Q: The target is a response regulator receiver domain-containing protein from Albimonas, with this sequence: MTPIPLIALVDDDAPFLRAMESLMRALGWRAEGFSSAEGFLGSTARTEAACIVSDVQMPGMGGMELMRRLAAEGGGAPVILVTARTEARLDEEARAGGALCLLRKPVEPQALIDCVSRALDAA

The binder is a nanobody that starts as: QVQLVETGGGLVQAGGSLRLSCAASGRTISGHLMAWFRQAPGTEREFVALISSSGSPTYADSVKGRFVISRDNDKNMAYLQMNSLKSEDTAIYYCGALLLSGRSDSGFVLDDVYWGQGTQVTVSS

Predicted starting complex, target first:
Amino acid sequence: MTPIPLIALVDDDAPFLRAMESLMRALGWRAEGFSSAEGFLGSTARTEAACIVSDVQMPGMGGMELMRRLAAEGGGAPVILVTARTEARLDEEARAGGALCLLRKPVEPQALIDCVSRALDAA
Amino acid sequence: QVQLVETGGGLVQAGGSLRLSCAASGRTISGHLMAWFRQAPGTEREFVALISSSGSPTYADSVKGRFVISRDNDKNMAYLQMNSLKSEDTAIYYCGALLLSGRSDSGFVLDDVYWGQGTQVTVSS
């Protein structure tokens, strides 16, 4: 029996962070929210999470840099990026950086669930 | 308030099929995301499948290709067709309804979560 996967959620928008946590938990997964990339990196979730959902633009370290640092450390957990930006080139940048998905805000809950499900399958 | 009642569970041989039904009452579930979870003795509840209000399904890896979730909003029902059943599918299956409302700038808000009482599925070898 495999343990219940942990979904790490990184976003400085507290109401949205709480909504994502609630949705993941309602679907039967463990969830832990972080208001900053730095907070996530300083936690045990950094090595425990089976999937990481991160906002691209946050005060301090952004999601692209977070993803790059995790990749440099040899981290294996898939990264899902979320952004309010509309530039088409971000899709390529996210893919080139190794992101499993890039989701545009406002996030459709089905799209988030689909991406998380794919991440857990790959992990 | 929404009340959910699961039916269709029972004993089935490995390789067999069962169809679970989830009947909702109290109000219409057409706006809800409908889901199935399961729990075997000594384990935590496990996600099985969900279907959006528009009919888009998502499945746990362990059931992909074997289970099919569907809904009938006119009858206020959700269904789980379970094929090629294995002994590890033995569990109590729960139907859930999740109301996701209003978009924030970032996305959604989870307003309500409702669960049924569960129906036992037992797969014998």

Every structure and every effect on binding discussed here comes from computation rather than measurement. What happens with the binder mutations L50→I, G107→E and F108→M?

A: This mutant ranks far lower and has no reliable placement on the target. In the starting design, binder F108 in CDR3 nestles among target F16, A19, M20, L23, V107, P109 and L112. Binder G107 skims that patch, and L50 in CDR2 rests against target L27 and I113. Flexible methionine may replace the ring poorly, but any of the mutations could be responsible. The starting design remains the baseline.

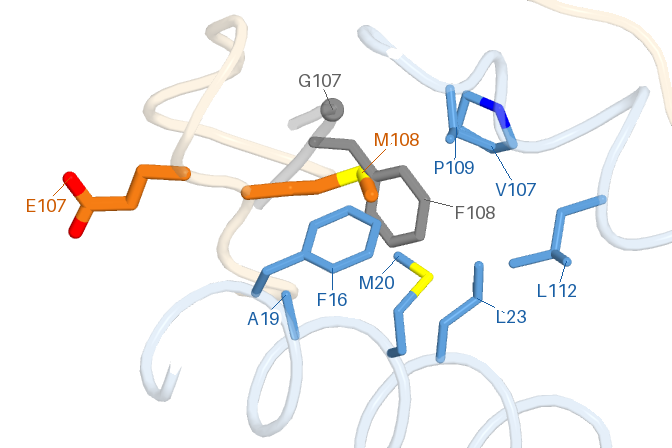
Binder F108→M and G107→E near target F16, M20, L23 and V107, with old side chains gray, new ones orange and target residues blue. The close-ups each come from a single predicted structure, whose polar contacts are dashed; the text goes by what most predictions agree on, which may be fewer bonds.

Q: What about L50→W, S106→V and V113→I?

A: Predicted binding is far worse, so the baseline stays. Binder S106 hydrogen-bonds to target D13 and pairs backbone to backbone with target V107. Valine has no hydroxyl to offer, and tryptophan may crowd binder position 50, while binder V113 only grazes target A26. Without a trustworthy model of the mutant complex, these causes are guesses.

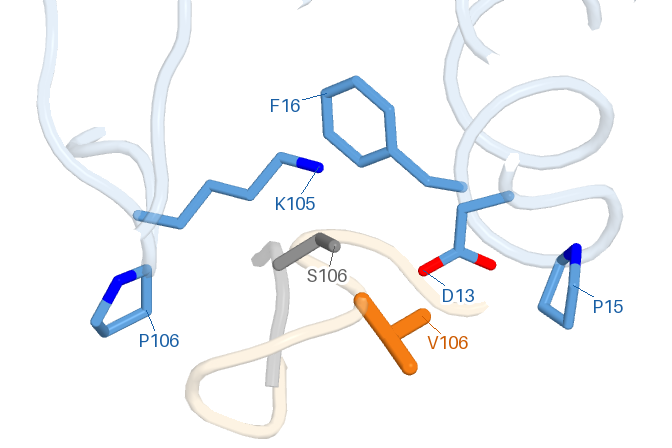
Binder S106→V beside target D13, F16 and K105.

Q: And L33→Y alone?

A: It ranks higher and becomes the baseline. Binder L33 in CDR1 hardly reaches target I113, whereas tyrosine lies against target P109, Q110 and I113. The larger ring probably covers helix surface that leucine leaves open.

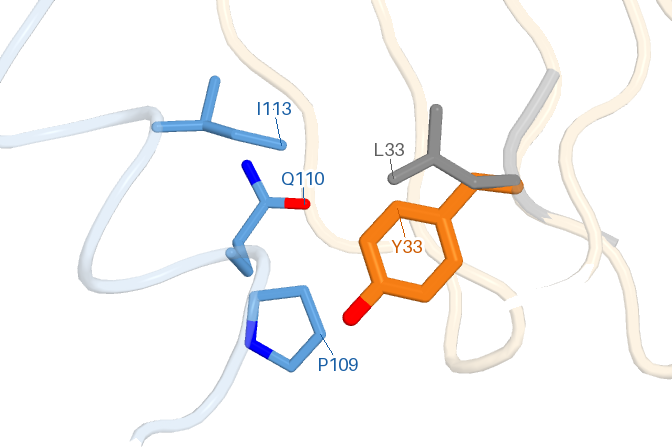
Binder L33→Y beside target P109, Q110 and I113.

Q: What does Y33→S do?

A: The mutant ranks lower, so tyrosine stays. Serine makes no lasting target contact, and the salt bridge from binder K64 to target D121 also disappears. Together with leucine, this suggests that the position needs reach and a broad packing surface.

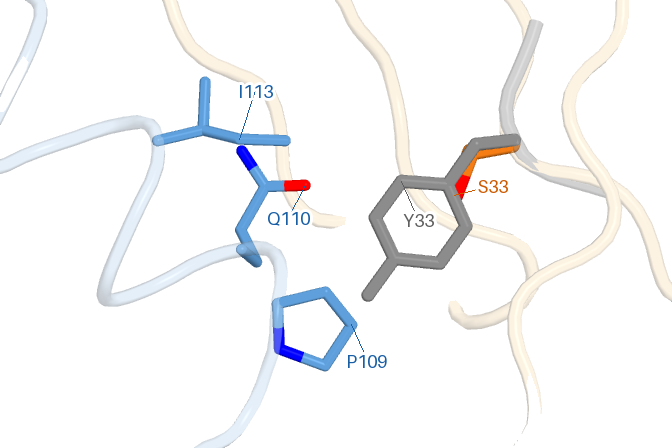
Binder Y33→S with target P109, Q110 and I113.

Q: How do L98→P, L100→F and G107→S fare?

A: They rank far lower and are dropped. In the baseline's CDR3, L98 brushes target L23 and A26, L100 leans on target L23 and P109, and G107 skims target F16, P106 and V107. Adding proline or removing glycine could distort the loop, and phenylalanine could crowd it, but the mutant's placement is too uncertain to tell.

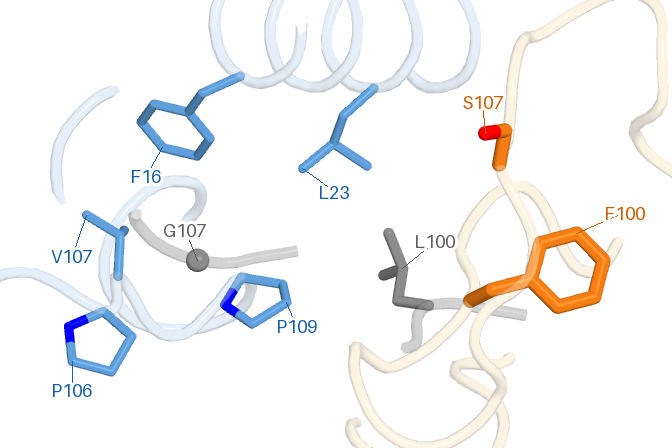
Binder G107→S and L100→F, overlaid on the baseline pose, near target F16, L23 and P109.

Q: What about F108→L by itself?

A: It is predicted to bind far worse, with no dependable bound arrangement, and F108 is kept. Leucine is still hydrophobic, but it is smaller and lacks a flat ring. The target patch around F16, M20 and L23 apparently needs phenylalanine's size and shape as well as its greasiness.

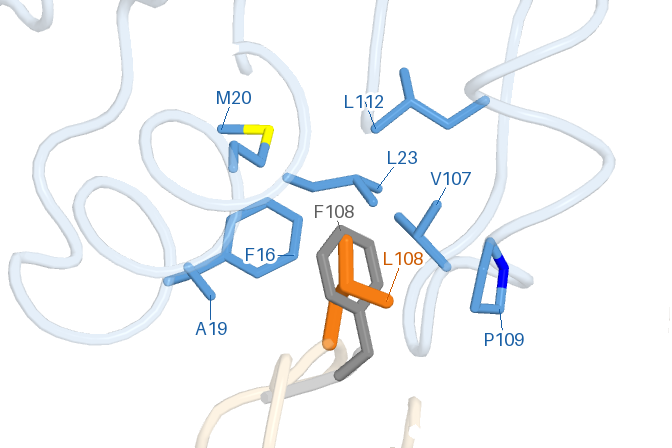
Binder F108→L among target F16, M20, L23 and L112.

Q: And S106→P?

A: This ranks far lower, leaving the baseline unchanged. Binder S106 sits against target F16 and K105 while hydrogen-bonding to target D13 and V107. Proline has neither a hydroxyl nor a backbone NH, and it restricts the chain's shape, which may explain why no convincing complex emerges.

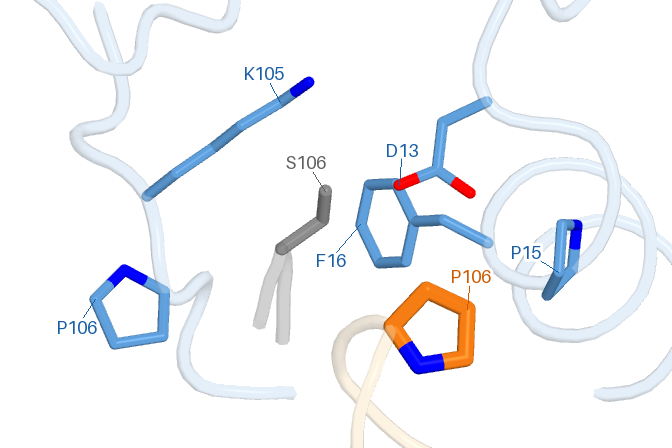
Binder S106→P, overlaid on the baseline pose, near target D13, F16 and K105.

Q: What comes of L98→D with S106→Y?

A: The pair is predicted to bind far worse and is discarded. Aspartate would bring a charge close to nonpolar target L23 and A26, and tyrosine is probably too long to reproduce serine's bond to target D13. The mutant cannot be placed reliably, and neither mutation is isolated.

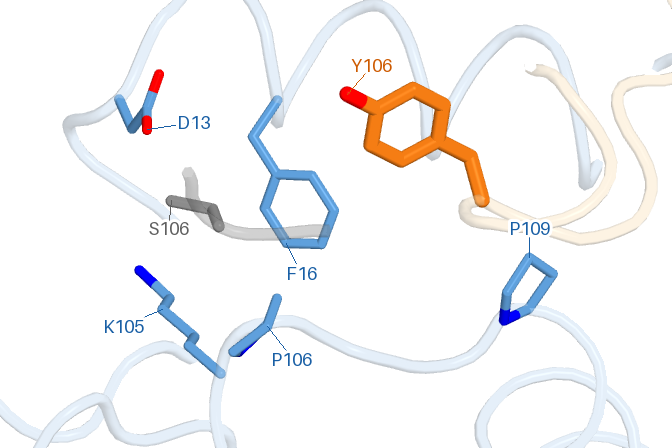
Binder S106→Y, overlaid on the baseline pose, near target D13, F16 and K105.

Q: How about H32→F and L100→I?

A: This mutant ranks higher, and both mutations join the baseline. Binder position 32 in CDR1 has no persistent target contact before or after. Binder I100 keeps leucine's contact with target P109 but loses target L23. Elsewhere, binder F47 gains packing against target W29, and binder Y59 gains a backbone hydrogen bond to target S117. The benefit may come from a small shift in how the nanobody sits.

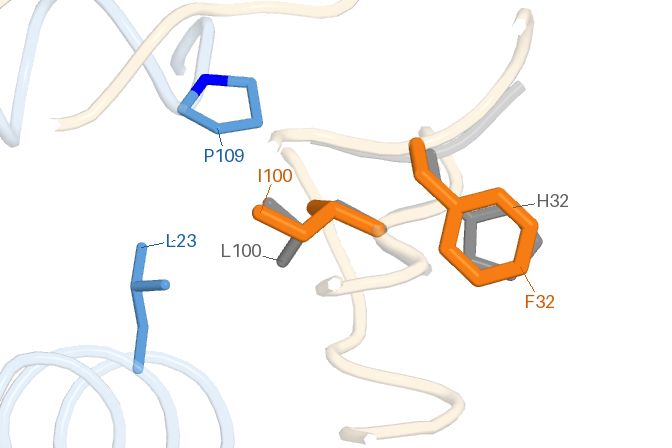
Binder L100→I and H32→F with target L23 and P109.

Q: What does D105→R do?

A: It ranks lower and is not kept. Binder D105 in CDR3 lies near the similarly negative target D13, while arginine merely grazes target P106. Removing a repulsion would be expected to help, so the contacts do not explain this result.

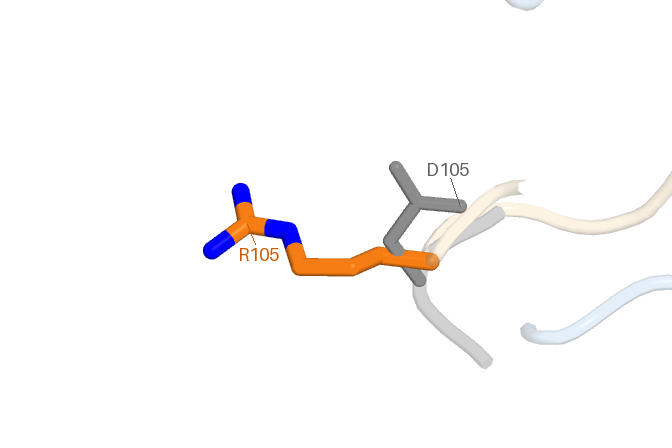
Binder D105→R, with no target residue close enough to be drawn.

Q: And Y33→F, S52→D and L98→T?

A: Predicted binding is far worse, and the baseline holds. Binder Y33 rests against target P109 and Q110, binder S52 in CDR2 also meets Q110, and binder L98 brushes target L23, A26 and L27. The mutations remove a hydroxyl, add a charge and shorten a hydrophobic side chain. With no credible bound model, their effects cannot be separated.

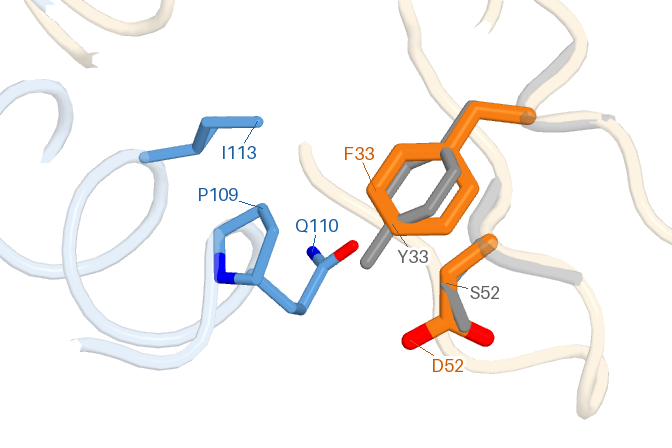
Binder Y33→F and S52→D, overlaid on the baseline pose, near target P109, Q110 and I113.

Q: What about R103→N, S106→Y and G107→F?

A: The mutant ranks lower and is set aside. Binder Y106 loses serine's hydrogen bonds to target D13 and V107, leaving only glancing contacts, and binder N103 loses arginine's faint touch on target P106. Binder F107 does settle against target F16, but that apparently fails to make up for the losses.

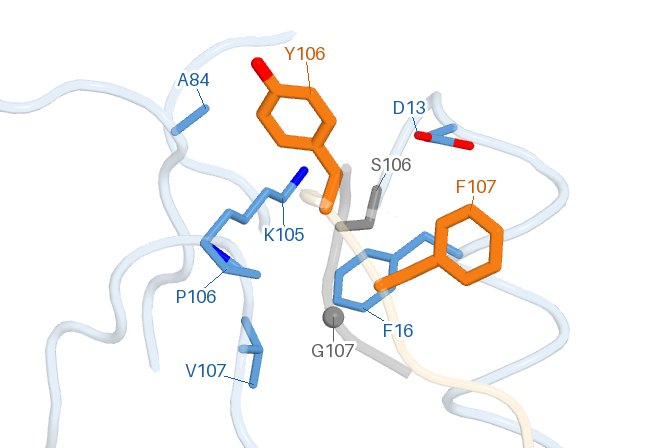
Binder S106→Y and G107→F near target D13, F16, K105 and V107.

Q: How do L50→V, P57→T and D112→E fare?

A: They are predicted to bind better and form the new baseline. Binder V50 touches target I113 more lightly than leucine does, binder T57 just reaches target Q110, and binder position 112 stays clear of the target. Meanwhile, binder Y33 regains packing against target I113, which had lapsed in the preceding baseline. A smaller residue at 50 might let the ring settle, but no single mutation can be credited.

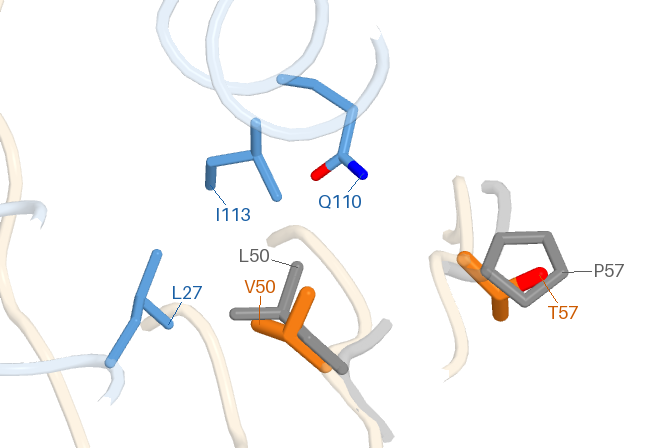
Binder L50→V and P57→T near target L27, Q110 and I113.

Q: And I100→Y?

A: It ranks far lower, with no reliable placement, so isoleucine stays. Binder I100 fits against target P109, where an aromatic ring may be too bulky. The earlier mutant carrying L100→F is consistent with that reading.

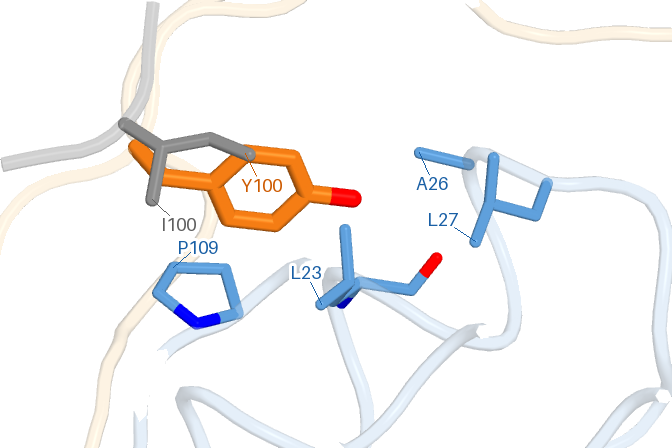
Binder I100→Y, overlaid on the baseline pose, near target L23, L27 and P109.

Q: What happens with G102→P, S104→G and D105→R?

A: This mutant ranks higher and becomes the baseline. Binder position 102 still has no steady contact, G104 loses serine's light touch on target P106, and binder R105 skims target K105 and P106 as aspartate does. Binder Y33 gains a hydrogen bond to the backbone of target Q110. Since D105→R alone ranks lower on an earlier baseline, context seems to matter, perhaps because moving glycine and adding proline reshapes CDR3.

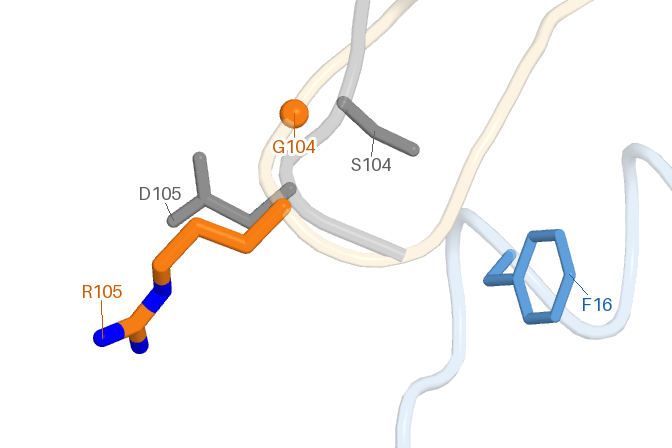
Binder D105→R and S104→G with target F16.

Q: Which design is best overall?

A: That latest baseline, which ranks far higher than the start and has a confidently predicted interface. It carries H32→F, L33→Y, L50→V, P57→T, L100→I, G102→P, S104→G, D105→R and D112→E.

Its sequence is: QVQLVETGGGLVQAGGSLRLSCAASGRTISGFYMAWFRQAPGTEREFVAVISSSGSTTYADSVKGRFVISRDNDKNMAYLQMNSLKSEDTAIYYCGALLISPRGRSGFVLDEVYWGQGTQVTVSS

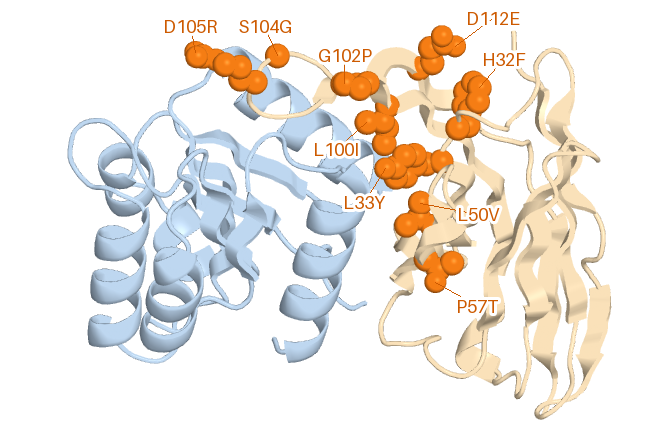
The whole final complex, with the target pale blue, the binder pale orange and side chains that differ from the start as orange spheres.

Q: What does this target want from a binder?

A: The predictions favor phenylalanine at binder 108, filling the hydrophobic patch around target F16, M20 and L23, and serine at binder 106, hydrogen-bonding to target D13 and V107. They also favor tyrosine at binder 33, lying along target P109, Q110 and I113, and a branched aliphatic residue at binder 100 against target P109.

Around these, binder framework residues F37 and F47 cover target A26, L27 and W29, binder Y59 makes a backbone hydrogen bond to target S117, and binder K64 pairs with target D121.

On the binder, the predictions argue against replacing F108 or S106, shrinking Y33, or putting a ring at 100. Every mutant altering L98 or G107 also ranks lower, although always alongside other mutations. Positions with little direct contact offer more room for change, provided the central packing and hydrogen bonds survive.